Side-chain replacements in a minibinder against an archaeal universal stress protein

An isoleucine on a helix of the target, an archaeal universal stress protein, stood out at this site, with all three helices of a 67-residue minibinder gathered around it. Every effect described here rests on a computer's assessment of a modelled complex, so neither structures nor outcomes were measured.

Target sequence: MSRFLVACDGSELSGKALEKAITMAREDDEIVVLYVIPQTLIEEFRGIIPEVTKAEAQDVVNKAADTVKARGRKAIVLVREGDIAKEIIHFAQELECSLILIGSRGMSKISTFALGSVAEQVAKNADRAVLIIK

Starting binder: MSESEKKLREIAKKYSKEESKEQIKKLLKLLEKRKKKEGESEEFKDFKDFILRLIERLKKIIKILEQ

Backbone model:
Amino acid sequence: MSRFLVACDGSELSGKALEKAITMAREDDEIVVLYVIPQTLIEEFRGIIPEVTKAEAQDVVNKAADTVKARGRKAIVLVREGDIAKEIIHFAQELECSLILIGSRGMSKISTFALGSVAEQVAKNADRAVLIIK
Amino acid sequence: MSESEKKLREIAKKYSKEESKEQIKKLLKLLEKRKKKEGESEEFKDFKDFILRLIERLKKIIKILEQ
Repeated sequence: MSRFLVACDGSELSGKALEKAITMAREDDEIVVLYVIPQTLIEEFRGIIPEVTKAEAQDVVNKAADTVKARGRKAIVLVREGDIAKEIIHFAQELECSLILIGSRGMSKISTFALGSVAEQVAKNADRAVLIIK
Repeated sequence: MSESEKKLREIAKKYSKEESKEQIKKLLKLLEKRKKKEGESEEFKDFKDFILRLIERLKKIIKILEQ
């Protein structure tokens, strides 16, 4: 049994990452669907925007989980708030995932001056295999 | 009603129609600022898609509050 972590944000590339994880997985493997709400979004917007973003995030992971289950795989869903790259790396370690799958682009650019894309930060700092979908 | 719609109705109870409209204006302003900085890049298109999805949910909240 292996676990693959897929970072999802509702984008087309994250959907391709999910599809890749499903096709690589064996029947007893588990797919972790993680949506990270950027802490910068929560800090820049207060009140209704964080709540609406949470609703969006939950819809995204639920739809992804339905797709995983329809393809005969087990799904674990997580919605987190924080630094996107750090949360991805943390939960890949926490859940002992053997592979991280992410799109080369996503919503990581809500604000900010960061070190580059989320994909670049994860590839640079993760201690396990990272598959980046272009 | 769907689980998503139930969540939006719960959110609508906490906020005014005017707050929702103000947040749409802020999101549109953010789109314009980012477009000027990045143009029509693929990164901007991904950002635009995300922001437009948030705006659609805010519009649904406004519609709920107008009933």

That isoleucine, Ile48, formed a nonpolar patch with the target's Phe45, Ile49 and Val52. Acidic Glu51, Glu56 and Asp59 lay nearby, and a target loop from Arg105 to Phe113 offered further surface. Each round altered the template, meaning the best design up to that point.

1. Phe50Trp, in the binder's third helix, was predicted to bind far worse. Phe50 had rested against the target's Leu41, Met107 and Ile110. Tryptophan kept Leu41 but otherwise met Tyr35, Ile37, Pro38 and Ile84, and the binder shifted, suggesting that the larger ring did not fit the original space.

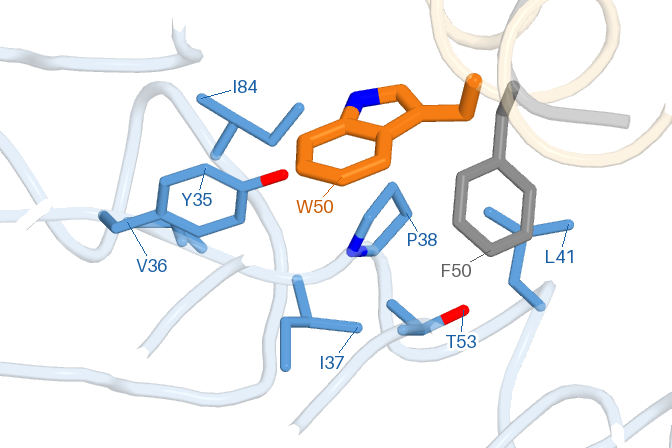
Phe50Trp near the target's Tyr35, Leu41 and Ile84, with the old binder laid onto the new pose, the old side chain gray, the new one orange and target residues blue. Here and below, any dashes link polar atoms that lie close in one sampled model; the discussion ignores those that don't recur across predictions.

2. Gln23Gly, in the second helix, was predicted to be very harmful. Glutamine had lain against the target's Ile48 and Ile49, whereas glycine made no lasting contact and the binder moved. In this template, the side chain may have helped hold the binder in position.

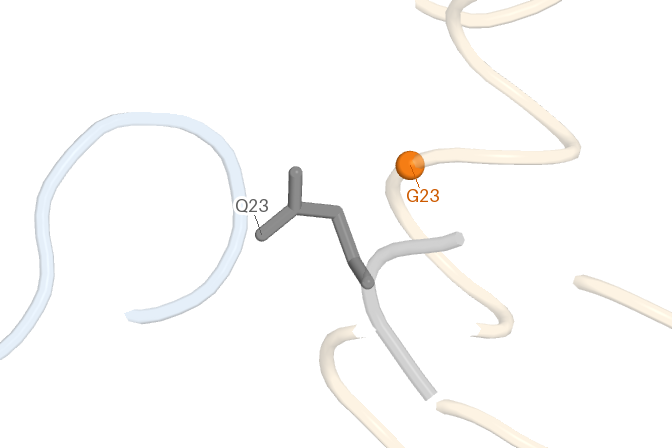
Gln23Gly, with the old binder laid onto the new pose and no target residue near enough to draw.

3. With Tyr15Phe, Leu27Glu, Asp46Ala and Phe50Tyr together, predicted binding was much worse. No reliable placement of the binder emerged. The replacements removed Tyr15's hydrogen-bonding hydroxyl and Asp46's salt bridge to the target's Arg105, while adding charge or polarity where Leu27 and Phe50 had met nonpolar target residues. Their separate effects could not be told apart.

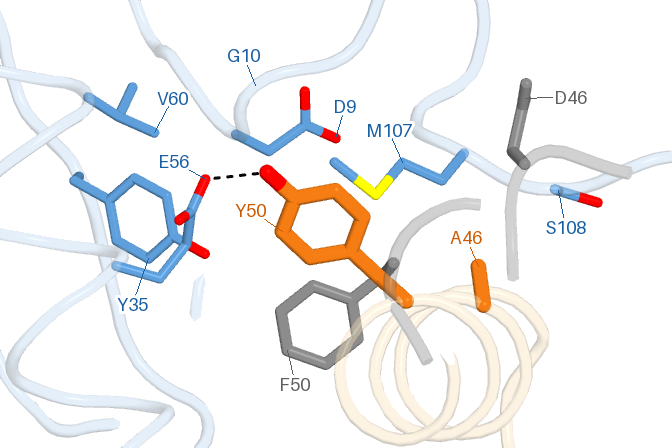
Phe50Tyr and Asp46Ala, shown with target residues including Tyr35, Glu56 and Met107.

4. Arg57Asp reversed a charge in the third helix and was predicted to bind far worse. Arginine had formed salt bridges with the target's Glu56 and Asp59. Aspartate still touched Val52 but brought a negative charge close to Glu56, and the binder shifted. Repulsion in place of attraction was the likely cause.

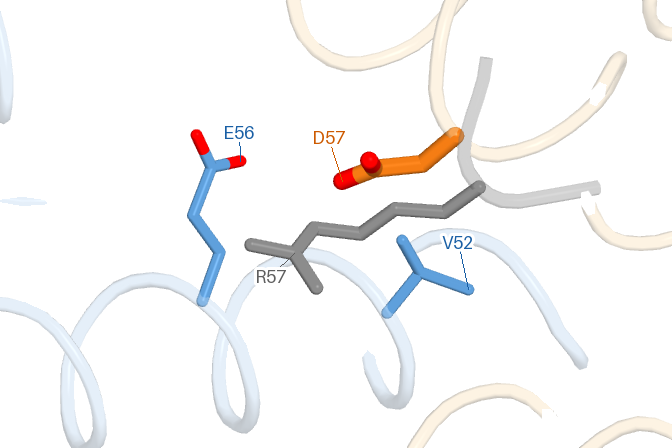
Arg57Asp beside the target's Val52 and Glu56, with the old binder laid onto the new pose.

5. Ser4Thr, in the first helix, was predicted to be harmless. Threonine kept serine's hydrogen bond to the target's Asp59, and its extra methyl group brought no evident benefit. The starting design remained the template.

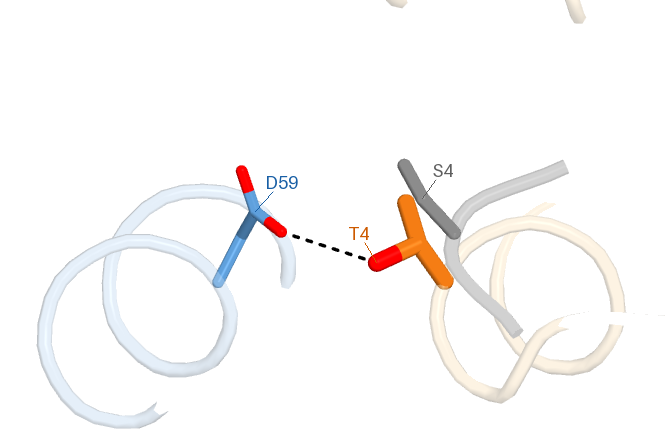
Ser4Thr next to the target's Asp59.

6. Ser4Leu was predicted to bind better. Leucine gave up the hydrogen bond and instead lay against the target's Ala55 and Asp59, so covering this helical surface appeared more useful than bonding to it through a hydroxyl. Elsewhere, the binder's Glu19 reached Ile48 and its Lys26 reached Phe45, while some third-helix packing on Val52 and Glu56 lapsed. This design became the template.

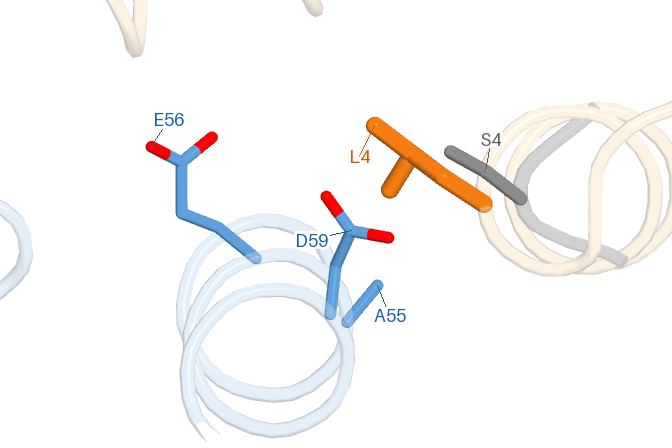
Ser4Leu with the target's Ala55, Glu56 and Asp59.

7. The combination of Leu4Gln, Ile11Val, Lys26Asp and Asp46Asn was predicted to be strongly harmful. Gln4 restored the hydrogen bond to the target's Asp59 but lost Ala55, and the shorter Val11 no longer reached Val52. Asp26 left Phe45, and neutral Asn46 lost the salt bridge to Arg105. Any of these losses could have contributed.

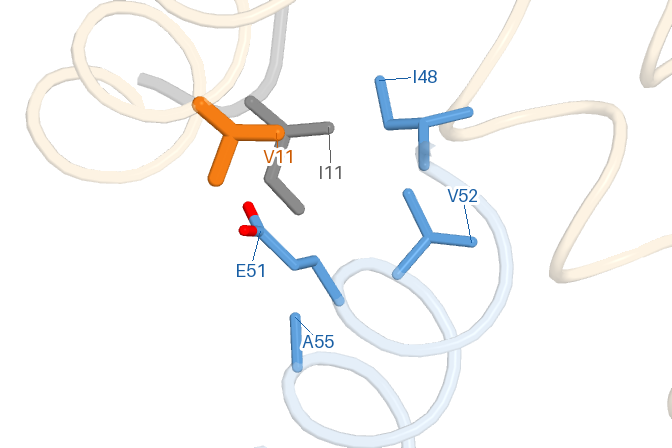
Ile11Val among the target's Ile48, Glu51, Val52 and Ala55.

8. Arg57Leu was predicted to bind worse. Leucine packed against the target's Val52 and Glu56 but could not replace arginine's salt bridge to Glu56, and the binder changed position. As with aspartate, the result suggested that this acidic spot favored a positive partner.

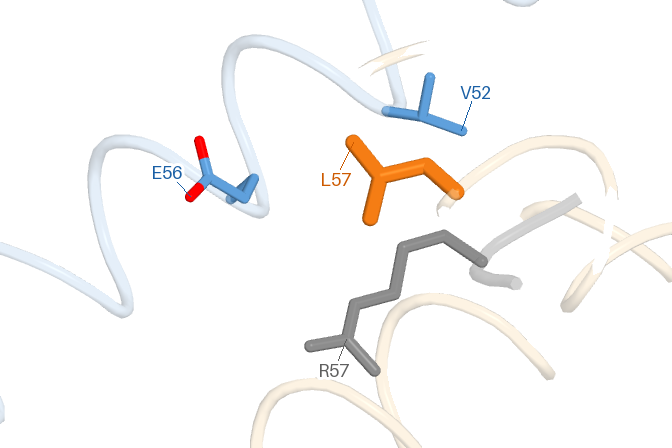
Arg57Leu facing the target's Val52 and Glu56.

9. For Ile11Phe, in the first helix, the prediction was far worse binding. Isoleucine had nestled among the target's Ile48, Glu51 and Val52, but the variant could not be placed with confidence. The rigid ring may have been too bulky for that space.

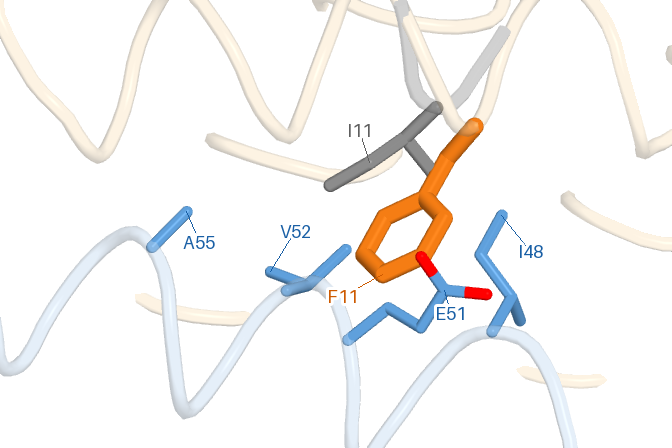
Ile11Phe laid onto the earlier pose, near the target's Ile48, Glu51, Val52 and Ala55.

10. Gln23Ser was predicted to be harmful. Serine lost glutamine's contacts with the target's Ile48 and Ile49, and the binder slid, breaking its Tyr15 hydrogen bond to the Gly47 backbone. This template, too, seemed to rely on glutamine's reach.

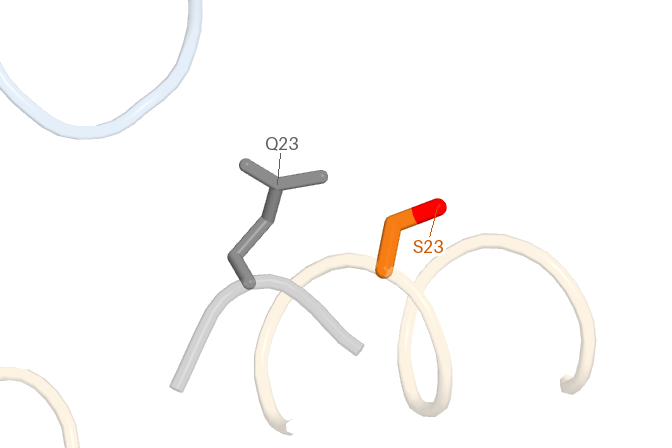
Gln23Ser, with the old binder laid onto the new pose and no target residue within drawing range.

11. Glu10Lys, Arg34Thr, Lys37Glu and Leu58Ile were together predicted to be helpful. In the second helix, Thr34 exchanged arginine's hydrogen bond to the target's Lys109 backbone for packing on Ile110 and a hydrogen bond to Thr112. Ile58, in the third helix, kept Ile48 and added Val52. Glu37 only grazed Thr112, and position 10 stayed clear of the target.
The binder's unchanged Leu30 now reached Phe113, and its Glu38 engaged Ile110 and Ser111, although Phe50 lost Ile110. A closer fit to the target loop may have explained the gain, but no single replacement could be credited. All four entered the template.

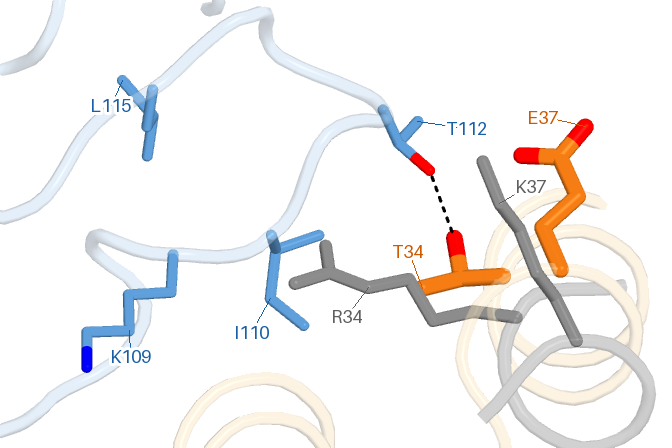
Arg34Thr and Lys37Glu beside the target's Lys109, Ile110, Thr112 and Leu115.

12. Glu38Ile, in the second helix, was predicted to bind much worse. Glutamate had touched the target's Ile110 and hydrogen-bonded to both the backbone and side chain of Ser111. Isoleucine's side chain could form no such bonds, and the binder found no dependable pose, suggesting that Glu38 anchored it to the loop.

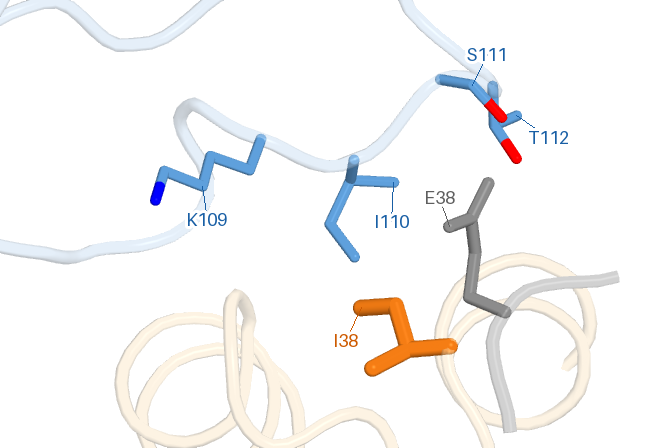
Glu38Ile laid onto the earlier pose, along the target's Lys109, Ile110, Ser111 and Thr112.

13. Lys7Arg, Leu30Ile, Phe44Asn and Ile61Asp, made at once, were predicted to be very harmful. Arg7 left the target's Ala55 and only brushed Gln58, while Ile30 kept Phe45 and Phe113 but lost Thr112. Position 44 made little contact either way, and charged Asp61 abandoned Ile48. Reduced nonpolar packing was a plausible explanation, though no replacement was tested alone.

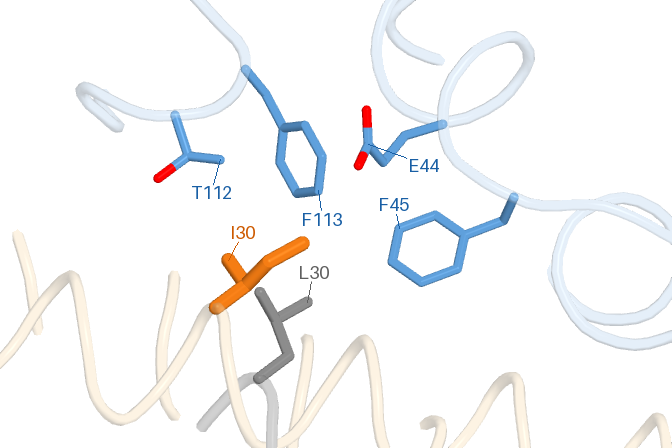
Leu30Ile with the target's Glu44, Phe45, Thr112 and Phe113.

14. Tyr15Ile, in the loop after the first helix, left predicted binding about the same. Tyrosine had hydrogen-bonded to the target's Glu51 and Gly47 backbone, whereas isoleucine retained only the packing on Ile48. Those bonds appeared dispensable here, perhaps offset by a new one from the binder's Gln23 to the Ile48 backbone. The template kept tyrosine.

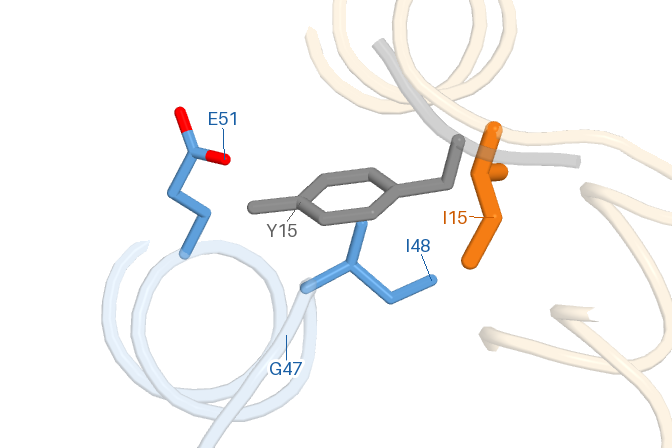
Tyr15Ile near the target's Gly47, Ile48 and Glu51.

15. Gln23Gly, repeated on the current template, was predicted to be harmless. Glycine scarcely reached the target's Ile48 and Ile49, yet the binder stayed in place, unlike in round 2. The replacements adopted since then may have made glutamine less necessary. The contacts did not settle this, since hydrogen bonds to Ser111 and Thr112 also disappeared. Glutamine was retained.

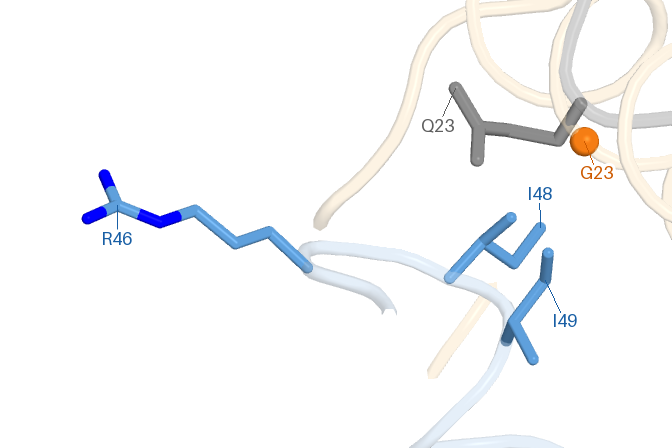
Gln23Gly beside the target's Arg46, Ile48 and Ile49.

16. With Arg57Lys, predicted binding was essentially unchanged. Lysine preserved both the packing on the target's Val52 and the salt bridge to Glu56. Set beside aspartate and leucine, it suggested that a long, positive side chain mattered more than arginine's particular shape. The template stayed as it was.

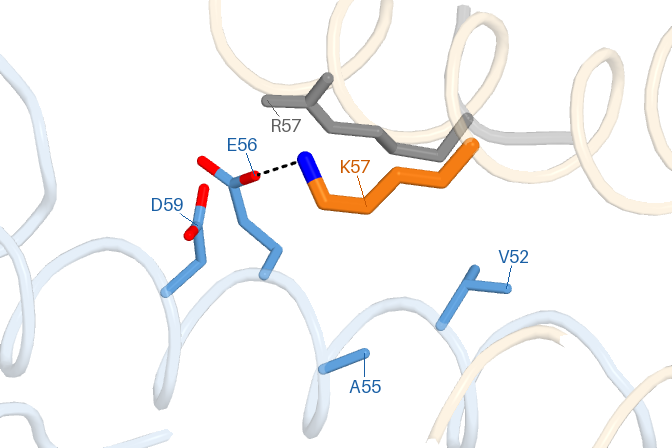
Arg57Lys with the target's Val52, Ala55, Glu56 and Asp59.

The best design was the template from round 11, carrying Ser4Leu, Glu10Lys, Arg34Thr, Lys37Glu and Leu58Ile. It was predicted to bind far better than the starting binder, with a confidently modelled interface.

Final binder: MSELEKKLRKIAKKYSKEESKEQIKKLLKLLEKTKKEEGESEEFKDFKDFILRLIERIKKIIKILEQ

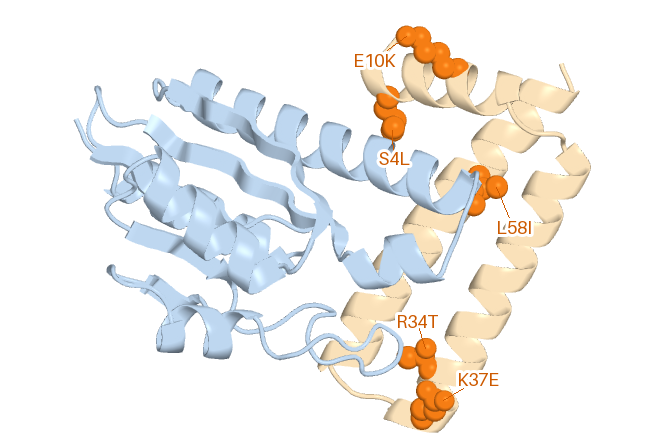
The final complex, with the target pale blue, the binder pale orange and side chains that differ from the start as orange spheres.

The predictions favored a binder that covered the target's Phe45, Ile48, Ile49 and Val52 with aliphatic side chains, here Ile11, Leu27, Leu30, Leu54, Ile58 and Ile61. Leucine at binder position 4 extended that cover to Ala55, and Phe50 suited Leu41 and Met107. Among polar contacts, they favored arginine or lysine at position 57, opposite the target's Glu56, and glutamate at position 38, bonded to Ser111. Thr34 and Asp46 also met the target loop, but were never changed alone.

The predictions argued against larger rings at binder positions 11 and 50, loss of the positive charge at 57, and isoleucine at 38. Position 15 tolerated isoleucine, while shortening Gln23 was tolerated only in the final template, so a replacement's predicted cost depended on the design around it.